# A minibinder against tellurite resistance protein TerB

TerB target sequence: MERLKRLAKGALSQSELEVIKRVFDLATTQSWFDDAEYSREGFAVALIDLFRCGIVNPTQLEKIALFWALSDFSQTMSSTQRAKLRSLYGGCEIEREVSC

Starting binder sequence: SETIYEIVVIEFDRLIDSANKNMKGESREKRVRWYKAALEVQKKHLEFEFKQGNLTKKFKKRLRRVLKSLRKVGDKDIDKLIDEMEKIIDAS

Predicted structure:
Amino acid sequence: MERLKRLAKGALSQSELEVIKRVFDLATTQSWFDDAEYSREGFAVALIDLFRCGIVNPTQLEKIALFWALSDFSQTMSSTQRAKLRSLYGGCEIEREVSC
Amino acid sequence: SETIYEIVVIEFDRLIDSANKNMKGESREKRVRWYKAALEVQKKHLEFEFKQGNLTKKFKKRLRRVLKSLRKVGDKDIDKLIDEMEKIIDAS
Repeated sequence: MERLKRLAKGALSQSELEVIKRVFDLATTQSWFDDAEYSREGFAVALIDLFRCGIVNPTQLEKIALFWALSDFSQTMSSTQRAKLRSLYGGCEIEREVSC
Repeated sequence: SETIYEIVVIEFDRLIDSANKNMKGESREKRVRWYKAALEVQKKHLEFEFKQGNLTKKFKKRLRRVLKSLRKVGDKDIDKLIDEMEKIIDAS
């Protein structure tokens, strides 16, 4: 919460920050999320920017933010992170032949 | 492994399909804003995958289908983003 409050610079209410924090926590706990401090900072900025551009519905913000993080980090993912992502989707994608 | 960028396209397809259902009650301005943001994210990733030489025929075909559906929104800025992305796809 402190990071989000600092980056929002008082421009967002507590209820708005709580929406953003929920989405931030969901994304940053994904096994493929790059857990470096600069990556968390960059994602927090991107998430606040999405919200301030008018994407304020929690469900819609969540979906686009996860897509943003996936798309952005896929460019720099380690072999381990790629294997984690593939395992999550490979279970579903591979099992469409065998039934999930 | 060879499906990482395909996974991103699949998630884009799912994202757009979900948005079509969940934003019916939103104003046109809000819906357009959201679609533009999603397209910009996908375009940046498409540029990355193009530079890496990873655009396979299957990946391009699915992405074209999603982009075609977004032209139905009828927004000039969305269509411009789609035109730019199709140029990248056609150049691959």

All structures and binding outcomes here were computed predictions, and none was measured in an experiment.

## Helix 1 and the N-terminus

The first design, Phe12 to Ile, was a large predicted regression from the starting binder, which remained the baseline. Phe12, on binder helix 1, had packed against TerB Phe67, and with isoleucine the binder could not be placed reliably on the target. A shorter, branched side chain probably could not stand in for the ring.

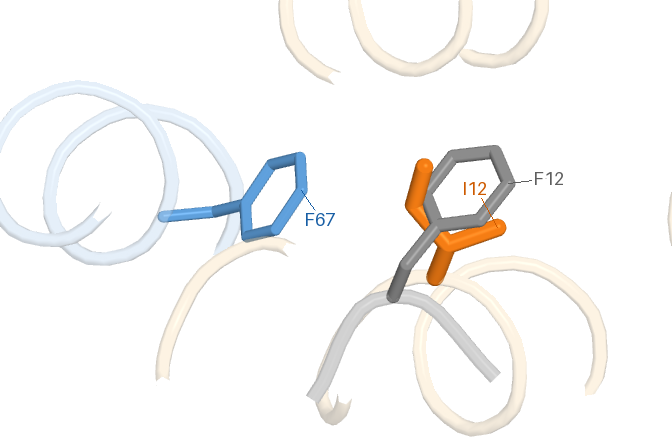
Phe12 to Ile laid onto the earlier pose, with the old side chain gray, the new one orange and TerB Phe67 blue. In every panel, a dashed line is a polar contact in that particular model; the description keeps to bonds found in a majority of the models.

Glu2 to Ile was predicted to benefit binding and became the baseline. In the binder's N-terminal loop, glutamate had no steady partner, and isoleucine only grazed TerB Arg86 and Ile94. The firmer gains lay elsewhere: binder Ile4 met TerB Ser74, binder Ile7 met TerB Leu85, and binder Glu26 hydrogen-bonded to TerB Gln60. Trading a charge for a hydrophobic group may have helped seat helix 1.

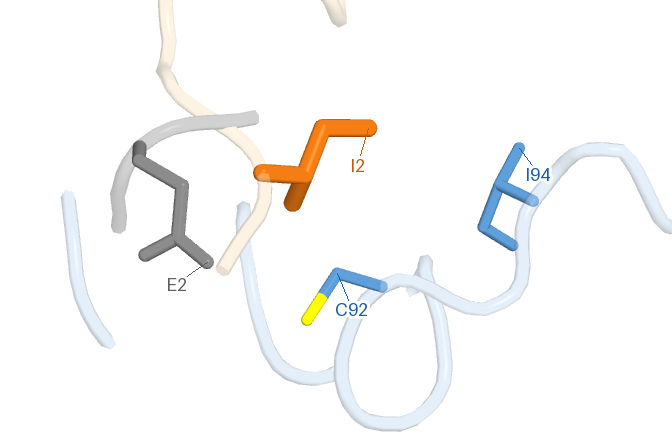
Glu2 to Ile, with TerB Cys92 and Ile94.

## Helix 2 and the turn leading into it

The modelled outcome of Val41 to Ile was an improvement, and the edit was carried forward. On binder helix 2, valine had rested against TerB Phe67 and Trp68. Isoleucine kept both and also reached TerB Ile64, so its extra carbon seemed to fill this hydrophobic patch more completely.

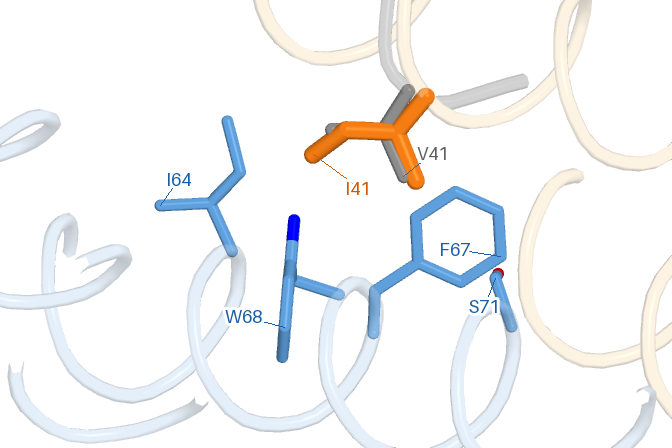
Val41 to Ile, with TerB Ile64, Phe67, Trp68 and Ser71.

Glu26 to Asp was neutral for predicted binding and was not kept. From the loop between binder helices 1 and 2, either acid hydrogen-bonded to TerB Gln60, so the shorter reach apparently sufficed.

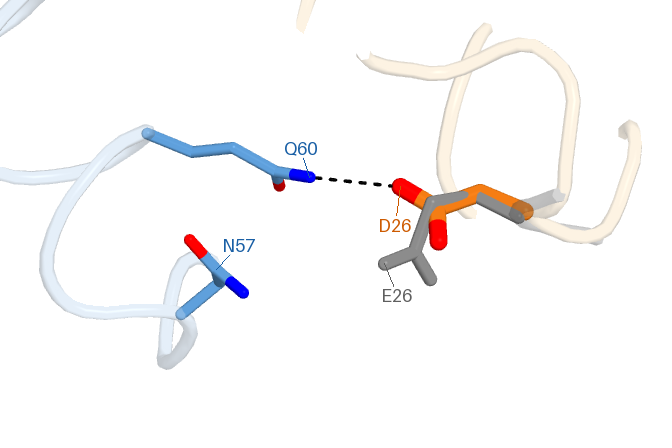
Glu26 to Asp, with TerB Asn57 and Gln60.

Computed binding after Gln42 to Ala appeared unchanged, and the baseline stood. Alanine lay against TerB Phe67 as glutamine had, suggesting that this helix 2 position worked through atoms near the backbone and had little use for the amide.

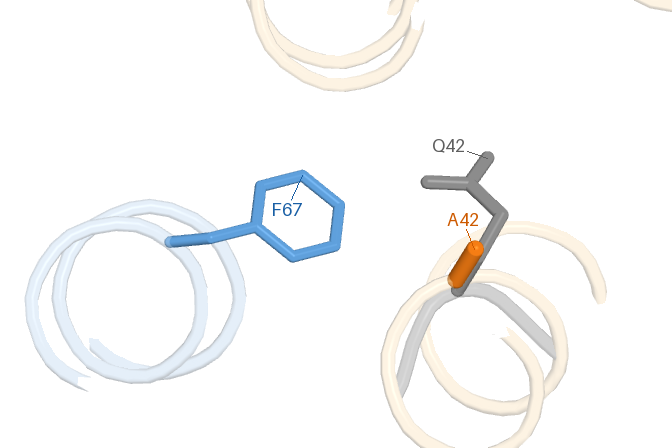
Gln42 to Ala, with TerB Phe67.

Asn22 to Ser gave an expected affinity that was about the same, so asparagine stayed. At the end of binder helix 1, it had brushed TerB Lys63, while serine brushed both Lys63 and Gln60. Binder Ile2 lost the packing it had by then made with TerB Tyr89, and binder Glu26 lost its bond to Gln60, without evident cost.

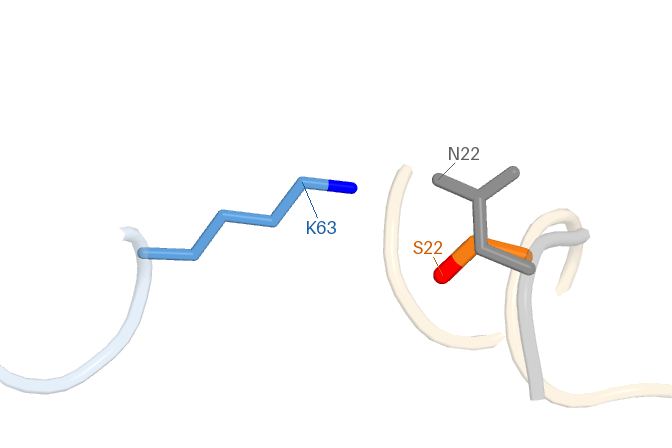
Asn22 to Ser, with TerB Lys63.

The design with Phe48 to Arg showed no real predicted change from the baseline and was set aside. Arginine preserved this helix 2 position's packing against TerB Gln75 and added a hydrogen bond to the backbone of TerB Ser71. Such a bond may gain little when water could satisfy both partners anyway.

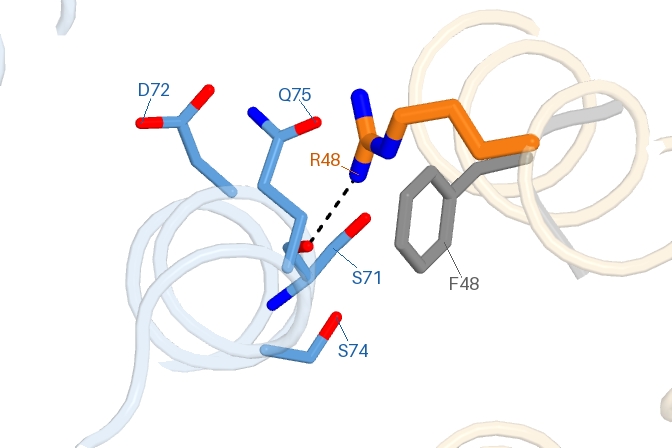
Phe48 to Arg, with TerB Ser71, Asp72, Ser74 and Gln75.

Phe48 to Ser was predicted to be neutral for binding, and phenylalanine remained. Serine scarcely reached TerB Gln75, where the ring had rested. With aromatic, charged and small polar side chains faring alike, that contact probably contributed little.

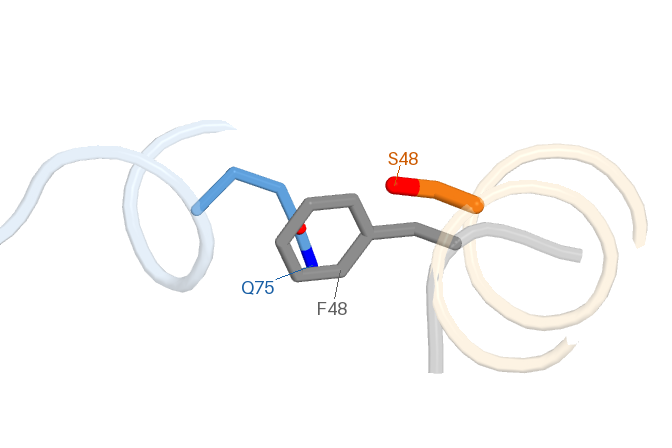
Phe48 to Ser, with TerB Gln75.

## The N-terminus and the faces of helices 1 and 2

The outcome of Ile2 to Asp was a loss in modelled binding, so Ile2 was retained. Aspartate gave up TerB Tyr89 for packing and a salt bridge with TerB Arg82. Binder Val8 gained TerB Ser71, but binder Glu26 and Trp34 lost hydrogen bonds to TerB Gln60, and binder Arg33 left TerB Gly54. These distant changes suggested a shifted pose that the salt bridge did not pay for.

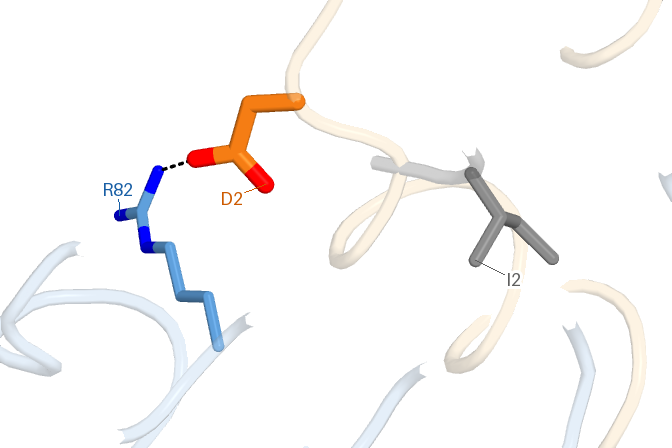
Ile2 to Asp, with the old binder laid onto the new pose and TerB Arg82 drawn.

Ile41 to Glu was unfavorable for predicted binding and was dropped. Glutamate still lay against TerB Phe67 and Trp68 and formed hydrogen bonds to Trp68 and Ser71, but no longer reached Ile64. Placing a carboxylate in this hydrophobic patch probably cost more in lost hydration and packing than those bonds returned.

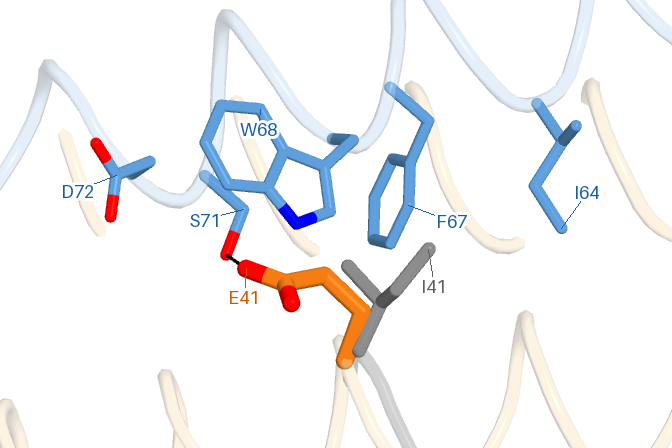
Ile41 to Glu, with TerB Ile64, Phe67, Trp68, Ser71 and Asp72.

After Ile4 to Val, computed binding looked unchanged, and the baseline held. Near the start of binder helix 1, both side chains contacted TerB Ser74, Arg82 and Leu85. Here, unlike at position 41, isoleucine's extra carbon brought no additional partner.

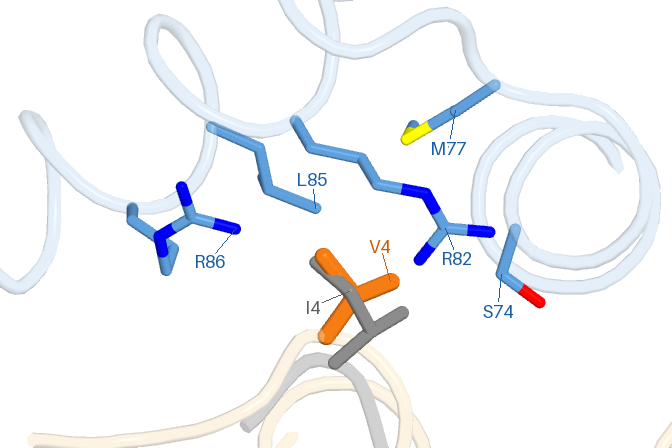
Ile4 to Val, with TerB Ser74, Met77, Arg82, Leu85 and Arg86.

Introduced into the binder, Phe12 to Val severely compromised the expected affinity and was discarded. Without the ring that had met TerB Phe67, no dependable arrangement of the complex emerged. Valine, like isoleucine, branches close to the backbone and offers no flat aromatic face, which may explain their shared fate.

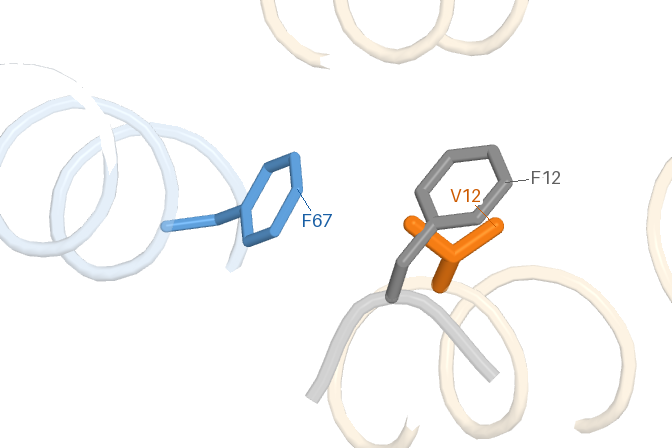
Phe12 to Val laid onto the earlier pose, with TerB Phe67.

The design with Ile7 to Leu was a predicted regression from the baseline and was not kept. On binder helix 1, leucine held TerB Leu85 and Tyr89 but lost Arg86. Tyr89 also lost its packing with binder Ile2 and its hydrogen bond from binder Glu11, and binder Glu26 no longer bonded to TerB Gln60. The two side chains are isomers, so the fit likely depended on shape.

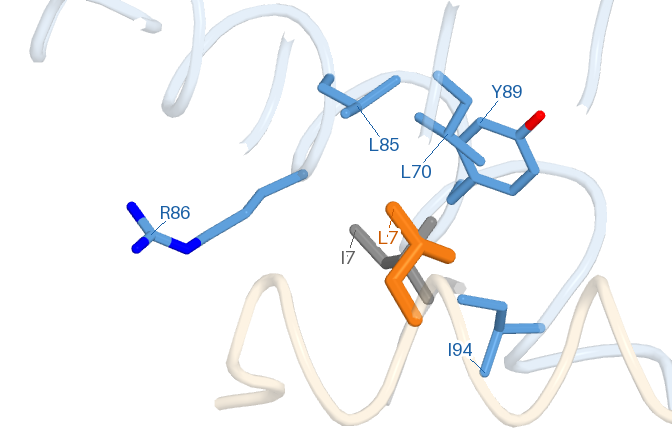
Ile7 to Leu, with TerB Leu70, Leu85, Arg86, Tyr89 and Ile94.

## Helix 3 and the TerB tail

Phe59 to Gly was predicted to be beneficial for binding and entered the baseline. On binder helix 3, phenylalanine had only skimmed TerB Glu95, and glycine only skimmed TerB Ile94. However, binder Glu6, Ile10 and Lys58 all gained packing against Ile94. Removing the ring may have made room for the target's C-terminal tail to settle against helices 1 and 3, outweighing glycine's usual cost to a helix.

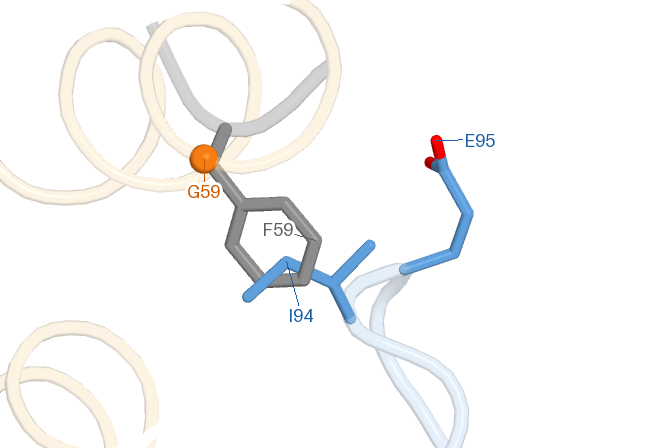
Phe59 to Gly, with TerB Ile94 and Glu95.

The modelled outcome of Arg65 to Trp was essentially no change, and arginine stayed. This helix 3 position exchanged a salt bridge with TerB Glu95 for packing against TerB Arg96. Binder Asp13 gained a salt bridge to Arg96, while binder Arg62 pressed against the same residue, bringing like charges close. The gains and losses plausibly cancelled.

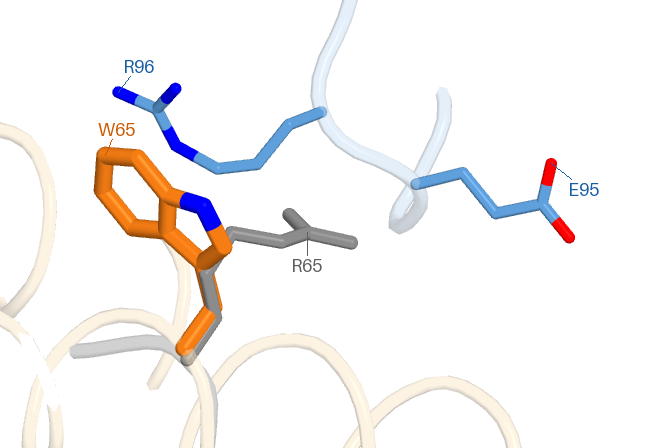
Arg65 to Trp, with TerB Glu95 and Arg96.

## Helix 1 and its flanking loops

Phe12 to Asn was unfavorable for predicted binding, and the baseline kept its phenylalanine. Asparagine still contacted TerB Phe67, but a small polar amide presumably made a poorer partner than a ring. The loss was milder than with isoleucine or valine, although the baseline had changed, so the difference could not be assigned to the side chain alone.

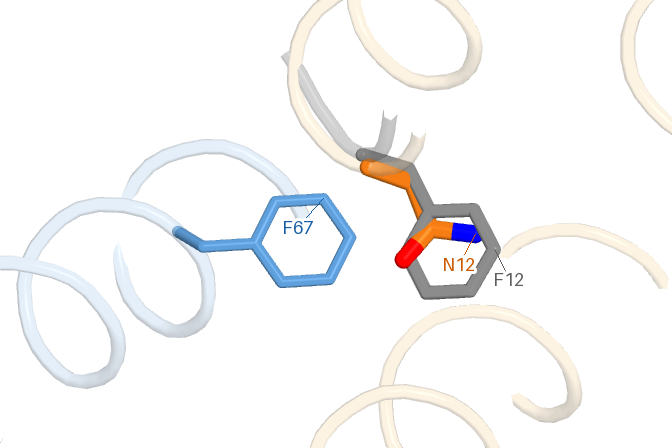
Phe12 to Asn, with TerB Phe67.

Computed binding after Glu26 to Asp, now on the baseline carrying Gly59, seemed unchanged, and the edit was left out. Glutamate had only a glancing contact with TerB Gln60 here, whereas aspartate hydrogen-bonded to it. Binder Ile10 also gained TerB Val98, and binder Arg62 bonded to the backbone of TerB Arg96. The contacts did not explain the lack of benefit.

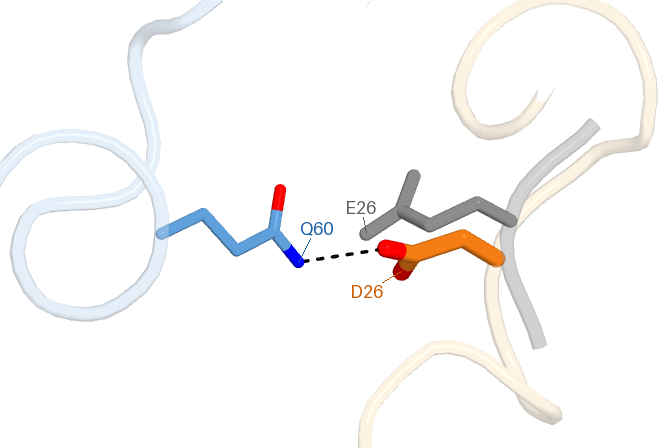
Glu26 to Asp, with TerB Gln60.

Ile2 to Leu left the expected affinity roughly conserved and was not adopted. Isoleucine had rested on TerB Tyr89, while leucine lay against Cys92 and Ile94 in the target's tail. This loop position apparently accepted either hydrophobic shape, in contrast to helical position 7.

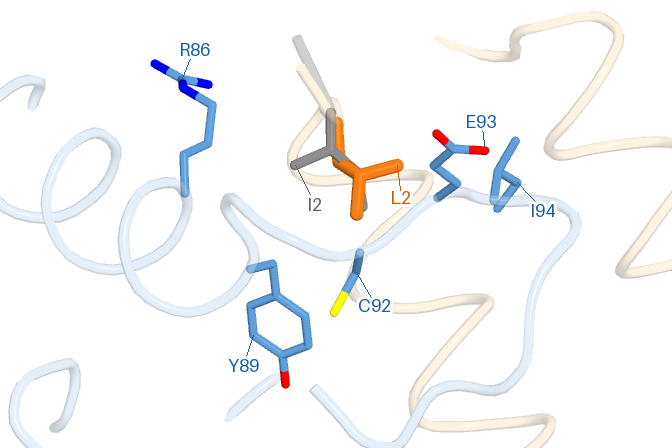
Ile2 to Leu, with TerB Arg86, Tyr89, Cys92, Glu93 and Ile94.

The design with Asn22 to Tyr was predicted to be level with the baseline, which stood. Asparagine had lightly touched TerB Gln60 and Lys63. Tyrosine packed properly against Lys63, but binder Ser18 lost its hydrogen bond to that lysine, perhaps an even trade.

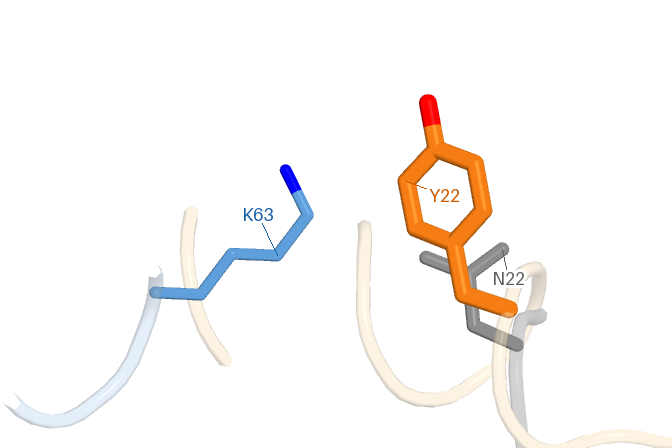
Asn22 to Tyr, with TerB Lys63.

## The whole interface

The best design carried Glu2 to Ile, Val41 to Ile and Phe59 to Gly. It was predicted to bind far better than the starting binder, and its interface was modelled with confidence.

Final binder sequence: SITIYEIVVIEFDRLIDSANKNMKGESREKRVRWYKAALEIQKKHLEFEFKQGNLTKKGKKRLRRVLKSLRKVGDKDIDKLIDEMEKIIDAS

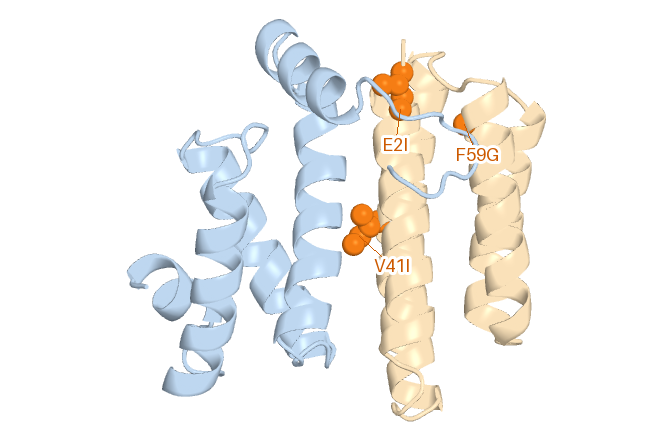
The final complex, with TerB pale blue, the binder pale orange and the positions that differ from the start as orange spheres.

The predictions favored a binder that covered the hydrophobic surface around TerB Phe67. Binder position 12 was the most sensitive tested and preferred phenylalanine to every replacement tried. Position 41 did best with isoleucine, spanning TerB Ile64, Phe67 and Trp68. Binder Val8, Glu11, Leu15 and Trp34 also lined this surface, though no edit tested them.

Toward TerB Leu85 and Tyr89, the predictions favored isoleucine at binder position 7 and an aliphatic residue at position 2. At position 59 they preferred glycine to phenylalanine, apparently leaving room for TerB Ile94. Binder positions 4, 22, 26, 42, 48 and 65 tolerated the substitutions tried, without gain.

The edits to avoid, on these predictions, were removing the ring at position 12, changing the branching at position 7, and placing an acid at position 2 or 41, even where it formed a new salt bridge or hydrogen bond.